# Nanobody design against a Salibacterium phage tail-collar fibre protein

The binder covers a largely hydrophobic surface of the Salibacterium phage tail-collar fibre protein, formed by strands near both ends of the target chain and others packed beside them.

Target sequence: MAVKKAVTITRRTKSAEASAGVDTLTAIAQVGWGDGGHDSSTGDVNDPDPDGTQAAGEFLVKDIENVTVNGTNAVIEVVLSADEGNGRNISSVALYDEDADPVVFVNFSPKGKDSDTIIEIDLTEEH

Starting nanobody: QVQLQESGGGLVQAGGSLRLSCKASGITGLILEMTWYRQAPGKERELVALIVLGFLADTVDSVKGRFTISRDNVQNTVYLEMNNLKPEDTAVYYCNAWGLLTLEEYWGQGTQVTVSS

Computed backbone of the complex, before any changes:
């Protein structure tokens, strides 16, 4: 598979606590971008580590930039811009909540980044 | 109430095309991944295609070049474009969504695709 994901142990713990009424889950607030989600010699996608604390090879963490509401859906957008990550093969993403706790790691086949490209993550929230 | 609703299935001759749709509603929180599975009679349910983070799309080797997955974020709908259909593609096709708030999978009820020779 060209994409692999793992929900973090931290998120699973926080979800269990929220279900039990001990605490509440906070919103997704940041995206971490990395270049360590693949094996540099084979190009194979590495399994994400659910015990990890950051994206594999994380080099940049960005706040969520834009929220657009269309009807009952909110679209949340984060961009790796033209001046960010150049010269890297992007292969990992992490999502973080408002407590800066990791939620999910996603590893994928490497995508070469240069100043002529951007990479955009769009997440949809149904209301 | 969480609902995934598949549509677009039907009967088509070999070599034909279909477009399946899956609309998600009632899912609170962020949807990380949407996936198409299929199950033929007497076989295990198998992955067909997935899309993660709205941009990371992939298909299994057996349908690569014939099937394409895409997502409309505004309508919160995932599509499976199926071209050059073969009798072995006959199955019930299921949509699956995976959400970050509940850490649960949600399944549609499926849509039948039948490819006649």
């Amino acid at each position: 598979m060209a994409v692999k994901k793992a929900v973090t142990i931290t998120r699973r713990t926080k979800s269990a606590e929220a279900s039990a009424g001990v605490d509440t889950l906070t919103a997704i607030a940041q995206v971490g971008w990395g270049d360590g989600g693949h094996d540099s010699s084979t190009g194979d996608v590495n399994d994400p580590d659910p015990d990890g604390t950051q994206a594999a090879g994380e080099f940049l963490v960005k706040d969520i930039e834009n929220v657009t509401v269309n009807g009952t859906n909110a679209v949340i957008e984060v961009v790796l811009s033209a001046d960010e990550g150049n010269g890297r093969n992007i292969s990992s993403v992490a999502l973080y909540d408002e407590d800066a706790d990791p939620v999910v790691f996603v590893n994928f086949s490497p995508k070469g980044k240069d100043s002529d490209t951007i990479i955009e993550i769009d997440l949809t929230e149904e209301h | 109430q969480v609902q995934l609703q598949e549509s677009g299935g039907g009967l088509v001759q070999a070599g034909g095309s279909l477009r399946l749709s899956c609309k998600a509603s009632g899912i609170t929180g962020l949807i990380l991944e949407m996936t198409w599975y299929r199950q033929a009679p007497g076989k295990e349910r198998e992955l067909v295609a997935l899309i993660v983070l709205g941009f990371l799309a992939d298909t299994v080797d057996s349908v690569k070049g014939r099937f394409t997955i895409s997502r409309d974020n505004v309508q919160n709908t995932v599509y499976l474009e199926m071209n050059n259909l073969k009798p072995e593609d006959t199955a019930v096709y299921y949509c699956n969504a995976w959400g970050l708030l509940t850490l649960e999978e949600y399944w549609g009820q499926g849509t039948q695709v039948t490819v006649s020779s």

Residues are numbered sequentially along each chain, not by an antibody scheme. All structures and binding effects here come from computation rather than measurement.

Initially, the binder's CDR1 lies along target L123 to E125, CDR2 covers target V3, V106, F108 and I121, and CDR3 reaches target V7 and the helix carrying R11. Mutations are always in the binder, and each design is compared with the template, the best design so far.

## 1. L53M/L101F

The L53M/L101F variant is predicted to engage the target about as strongly as the template does. In CDR2, methionine keeps leucine's contacts with target V93, V106 and I121 and adds L123. In CDR3, position 101 trades target L25 for R11. Binder L32 and V52 lose some packing, which may offset any gain. Neither mutation is kept.

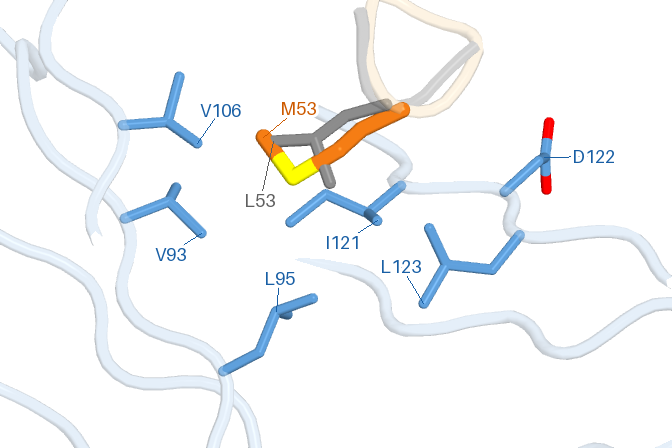
L53M near target V93, V106, I121 and L123, with the old side chain gray, the new one orange and the target blue. Only one of the repeated predictions is pictured each time, with dashes for its possible hydrogen bonds; only those that persist from model to model count as bonds in the text.

## 2. V52L/G54S

The V52L/G54S variant's engagement with the target likely intensifies. The longer leucine keeps target V3 and V106 and also reaches K5. Where glycine only grazed target D122, serine rests against it and hydrogen-bonds to its backbone, although binder L53 loses its own bond there. Either CDR2 mutation could supply the gain. This becomes the template.

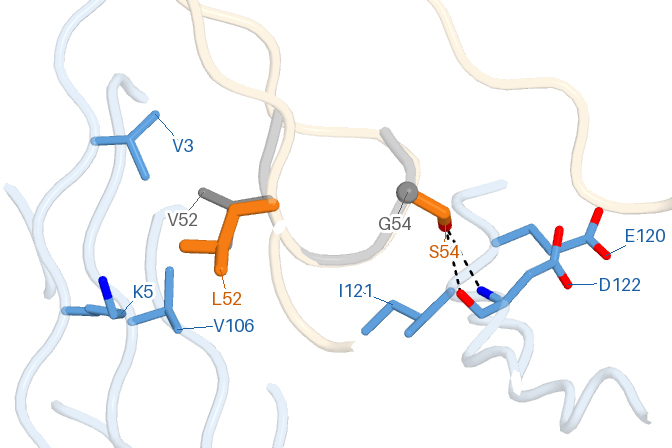
V52L and G54S with target V3, K5, V106 and D122.

## 3. L53M/L56E/A57V/L100S

When L53M/L56E/A57V/L100S is modeled, the complex is severely destabilized, and no reliable pose emerges. L56E puts a charge where leucine met target V3 and F108, and L100S removes a hydrophobic partner for target I28 and V103. Both are plausible causes. Binder A57 had no stable contact, and L53M was tolerated in design 1. The template stays.

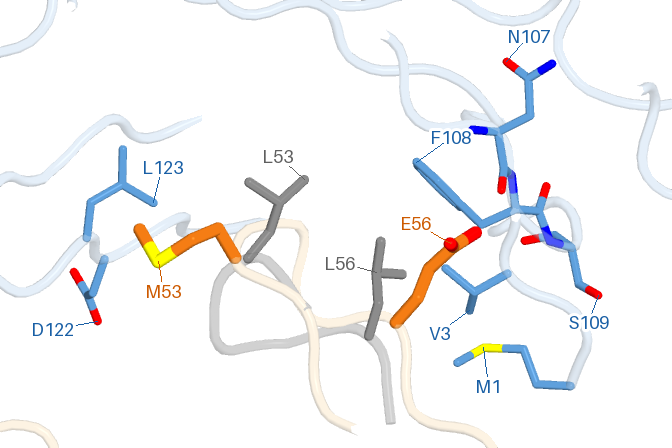
L53M and L56E overlaid on the template's pose, near target V3, F108 and L123.

## 4. G29D

For G29D, predicted affinity is similar to the template's. Like glycine, aspartate at this CDR1 position only brushes target T124, E125 and E126, which may explain why its charge costs little near the glutamates. It is not adopted here.

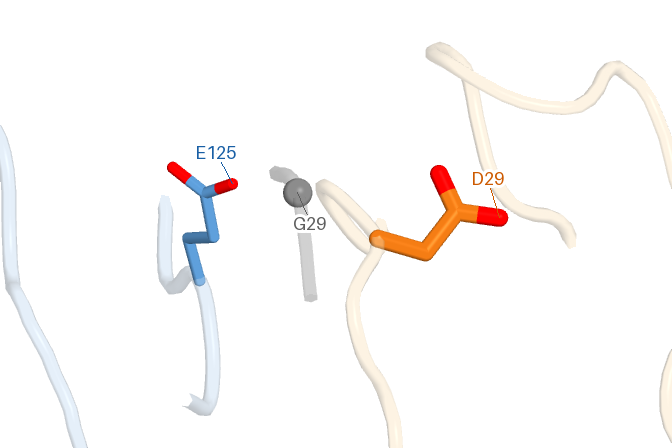
G29D beside target E125.

## 5. G29R/F55Q/L56F/L101G

With G29R/F55Q/L56F/L101G, binding drops sharply, per the model, and the binder's placement becomes uncertain. Binder G29 and L101 made only glancing contacts, whereas F55 lay against target F108, K111, I119 and I121. Polar glutamine probably suits that patch poorly, and extra bulk at 56 may add to the damage. The template stays.

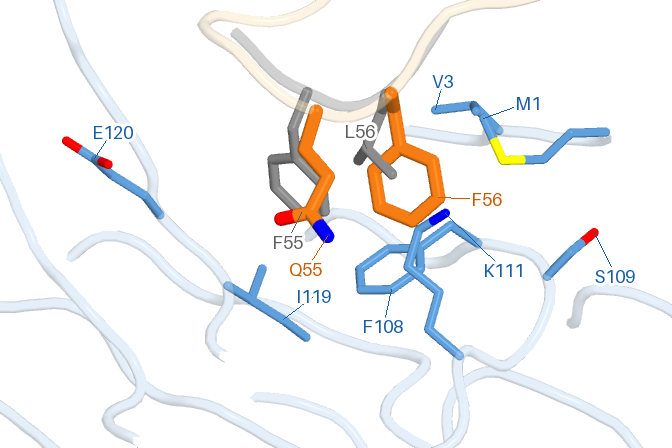
L56F and F55Q overlaid on the template's pose, near target V3, F108, K111 and I119.

## 6. T28Q/G29L/L30R/L53V

The T28Q/G29L/L30R/L53V variant is predicted to engage the target far less strongly than the template, with no dependable pose. Binder T28 and G29 were peripheral. L30R brings a charge to a site lined by target I28 and L123, while L53V shortens a side chain that reached target V93, V106 and I121. Either could disrupt the packing. None is kept.

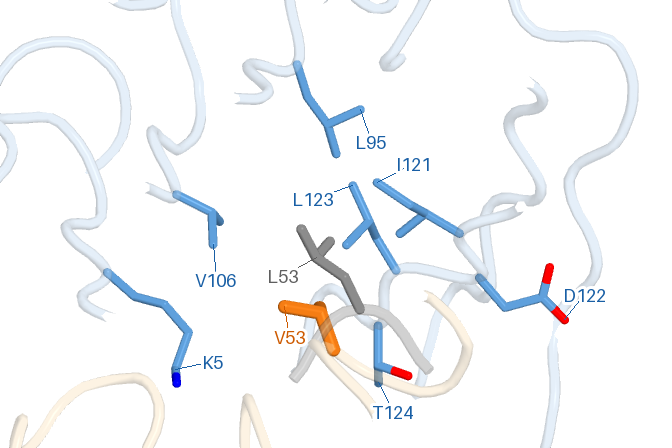
L53V near target V106, I121 and L123.

## 7. G29L/L52I/L53G/L100S

The G29L/L52I/L53G/L100S variant's engagement likely fades drastically, and its pose is unresolved. L53G and L100S strip hydrophobic side chains from target V93 and V106 and from I28 and V103, respectively. L52I changes the branching against target V3, and G29L adds bulk at the rim. Lost packing is a reasonable but untested explanation. The template stays.

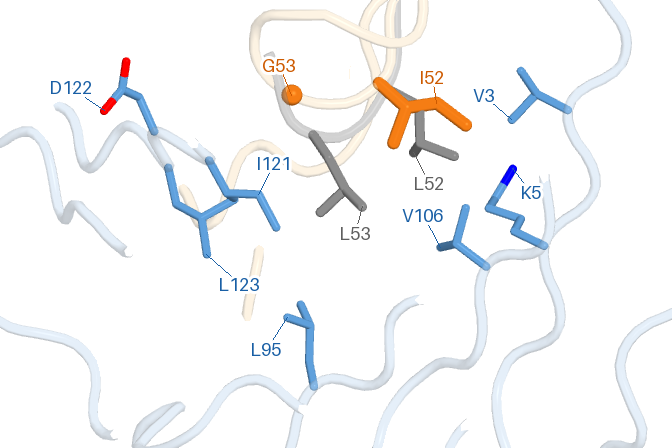
L53G and L52I overlaid on the template's pose, near target V3, V106 and I121.

## 8. G26H

When G26H is modeled, the complex's stability is essentially unaffected. This CDR1 position goes from skimming target E126 to hydrogen-bonding with it through the backbone, while binder I31 loses its backbone bond to target T124. The exchange may simply balance out. Glycine is retained.

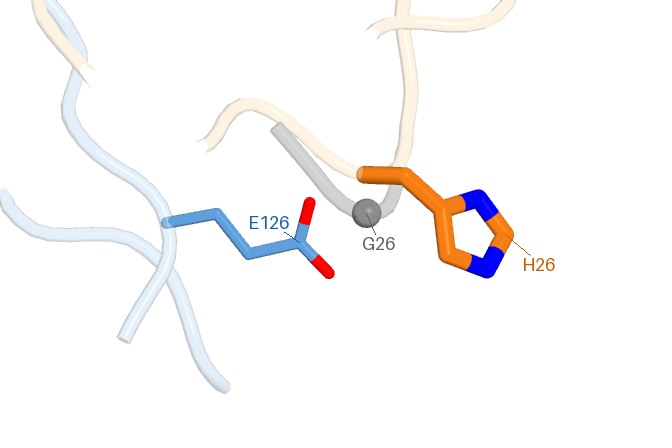
G26H beside target E126.

## 9. I27L/G29D/I31T/D58E

For I27L/G29D/I31T/D58E, predicted affinity is higher than the template's. Binder L27, T28 and D29 now use their backbones to hydrogen-bond with target E126, which they previously only brushed, and T31 keeps the bond to target T124. In CDR2, the longer E58 extends its contact from target M1 to A2 and V3.

Better pairing of CDR1 with the target strand may explain the gain, but no mutation can be credited individually, and G29D alone made no clear difference. All four enter the template.

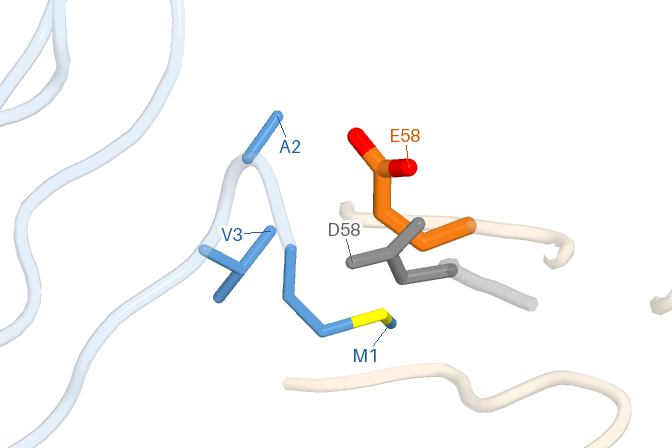
D58E with target M1, A2 and V3.

## 10. F55V

With F55V, binding drops, per the model. Phenylalanine spans target F108, K111, I119 and I121, but valine reaches only I121. Valine is hydrophobic too, so this patch appears to need size as well. F55 stays.

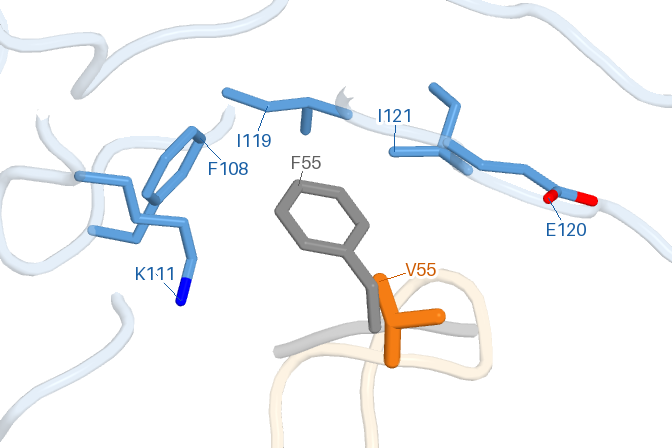
F55V with target F108, K111, I119 and I121.

## 11. L30F/L50P/L52H/L56F

The L30F/L50P/L52H/L56F variant is predicted to engage the target much less strongly than the template, and cannot be placed reliably. The original leucines touch target L123 and E125 (binder 30), M1 (50), V3, K5 and V106 (52), and V3 and F108 (56). Rings may fit these sites badly, and proline could distort the start of CDR2. None is kept.

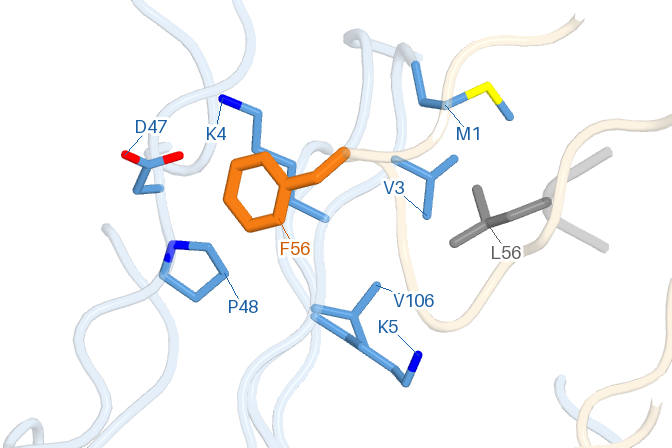
L56F overlaid on the template's pose, near target M1, V3 and V106.

## 12. D29N/L53F/L56F/L101S

The D29N/L53F/L56F/L101S variant's engagement likely fades steeply. Binder F53 trades target V106 for I121, F56 spreads onto target A2, S109 and K111, and S101 loses target E125. CDR1 gives up backbone bonds to target E126, with N29 pairing with T124 instead. That slippage may outweigh the wider aromatic contact. The template stays.

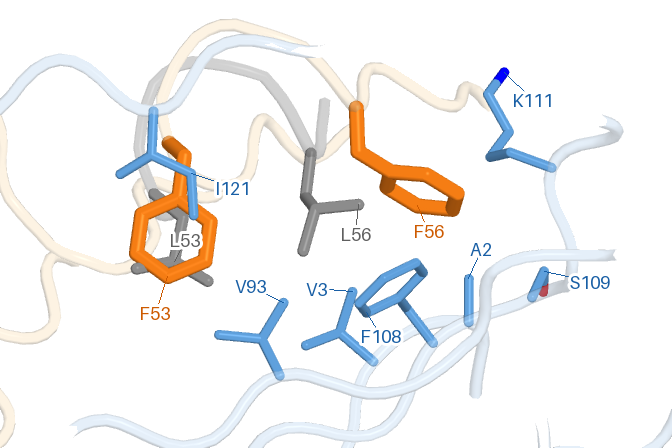
L56F and L53F with target V3, V93, F108, K111 and I121.

## 13. L30Y/L56F

When L30Y/L56F is modeled, the complex is strongly destabilized. Binder Y30 adds target I28 and I76, and F56 adds K111, but binder L32, L53 and F55 lose target V104, V93 and K111, respectively. The larger rings may displace their neighbors, though the contacts hardly explain so large a drop. Both leucines stay.

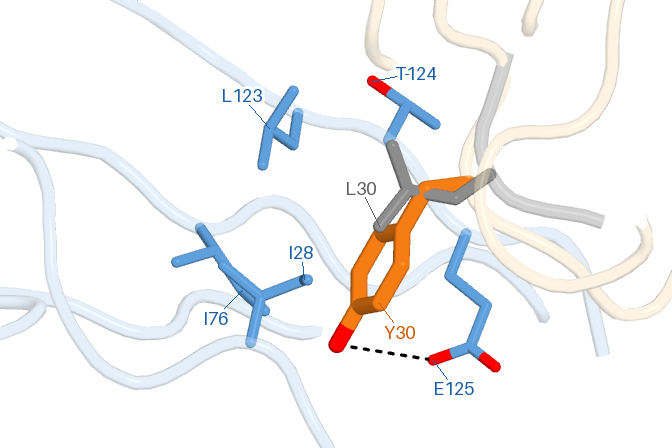
L30Y with target I28, I76, L123 and E125.

## 14. L30H/E58Y

For L30H/E58Y, predicted affinity is far lower, and no convincing pose is found. Histidine puts a polar ring where leucine met target L123, and tyrosine replaces a flexible side chain along target M1 to V3. Repeated losses with mutations at 30 cast suspicion on L30H, but it is not tested alone. The template stays.

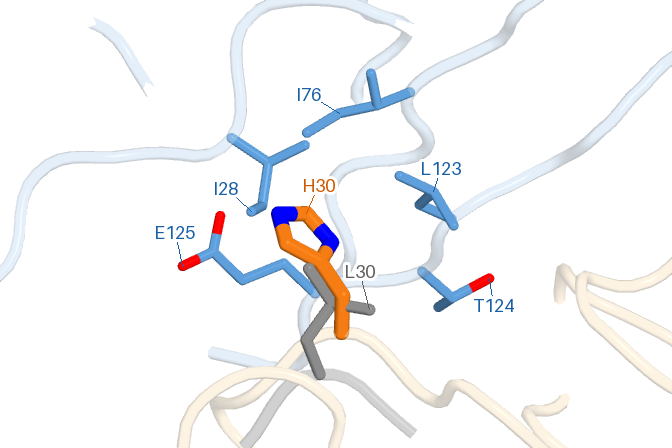
L30H near target I28, I76, L123 and E125.

## 15. L30G/L52I

With L30G/L52I, binding drops, per the model. Glycine gives up the packing on target L123, and binder D29 and T31 lose their backbone bonds to target E126 and T124. Isoleucine keeps target V3 and V106 but misses K5. L30 may help hold CDR1 against the strand, although L52I could share the blame. Neither is kept.

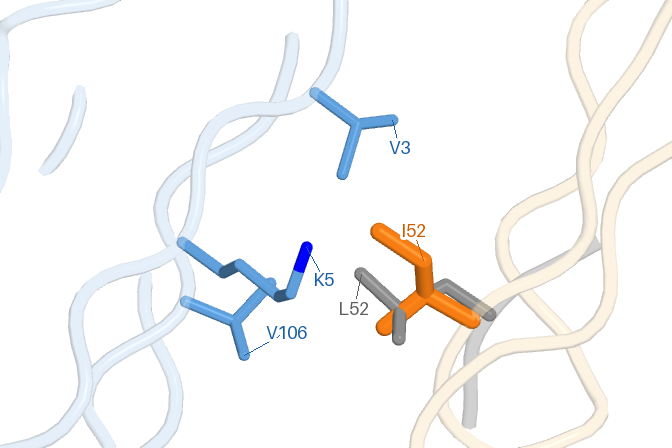
L52I with target V3, K5 and V106.

## 16. S54L

The S54L variant is predicted to engage the target far less strongly than the template. Leucine still touches target D122 but loses serine's hydrogen bonds to the backbone of target E120 and D122. This strand edge appears to suit a small hydroxyl much better than a bulky hydrophobic group. S54 stays.

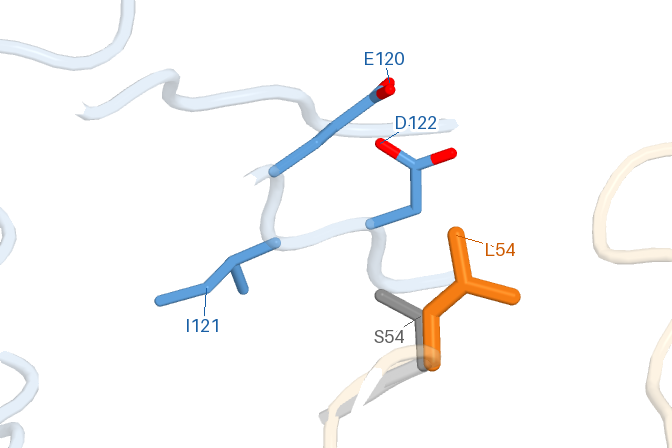
S54L with target E120, I121 and D122.

## 17. L101K

The L101K variant's engagement with the target likely intensifies. Lysine keeps leucine's packing against target E125 and adds a salt bridge to it, the probable source of the gain. Binder L32 and L53 also pick up target L95 and I121, respectively. This becomes the template.

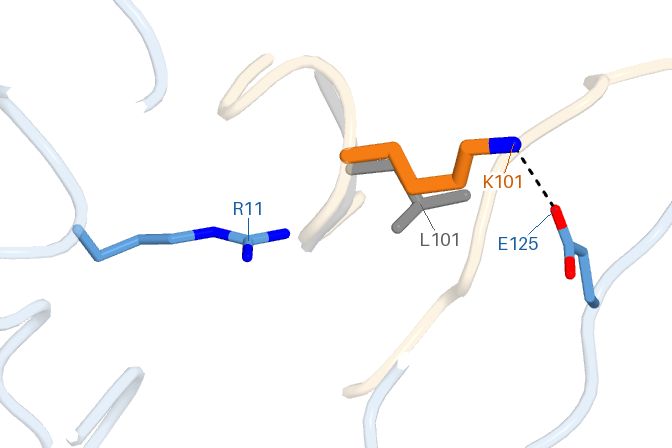
L101K with target R11 and E125.

## Final design

Design 17 is the best overall, carrying I27L/G29D/I31T/V52L/G54S/D58E/L101K. It is predicted to bind far better than the starting nanobody, with a confidently modeled interface.

Final sequence: QVQLQESGGGLVQAGGSLRLSCKASGLTDLTLEMTWYRQAPGKERELVALILLSFLAETVDSVKGRFTISRDNVQNTVYLEMNNLKPEDTAVYYCNAWGLKTLEEYWGQGTQVTVSS

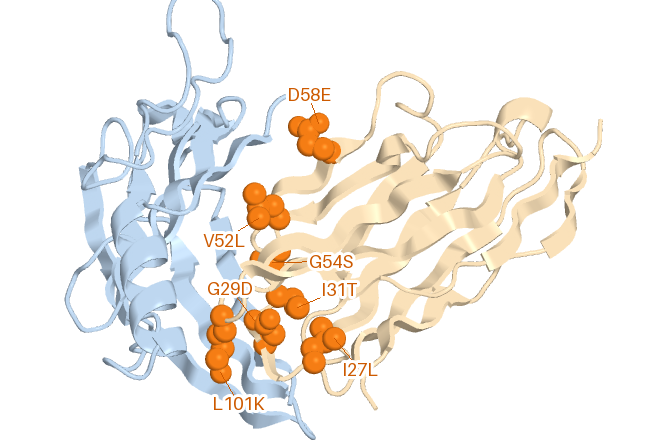
The final complex, with the target pale blue, the binder pale orange and side chains that differ from the start as orange spheres.

## What the target wants

The predictions favor hydrophobic CDR2 side chains over target V3, V93, V106, F108, I119 and I121: leucine at binder 52, 53 and 56, and a large ring at 55. Methionine appears tolerated at 53.

Along the target's E120 to E126 strand, they favor serine at binder 54, CDR1 backbone pairing with target T124 and E126, leucine at 30 against target L123, and lysine at 101 opposite target E125. Binder E33 retains a salt bridge to target K5, while W98 and L100 cover target V7 and V103.

The clearest changes to avoid are shrinking binder F55 to valine and replacing S54 with leucine. Every design that replaces L30 or L56 is also predicted to bind worse, even when contacts widen, though those mutations always come with others.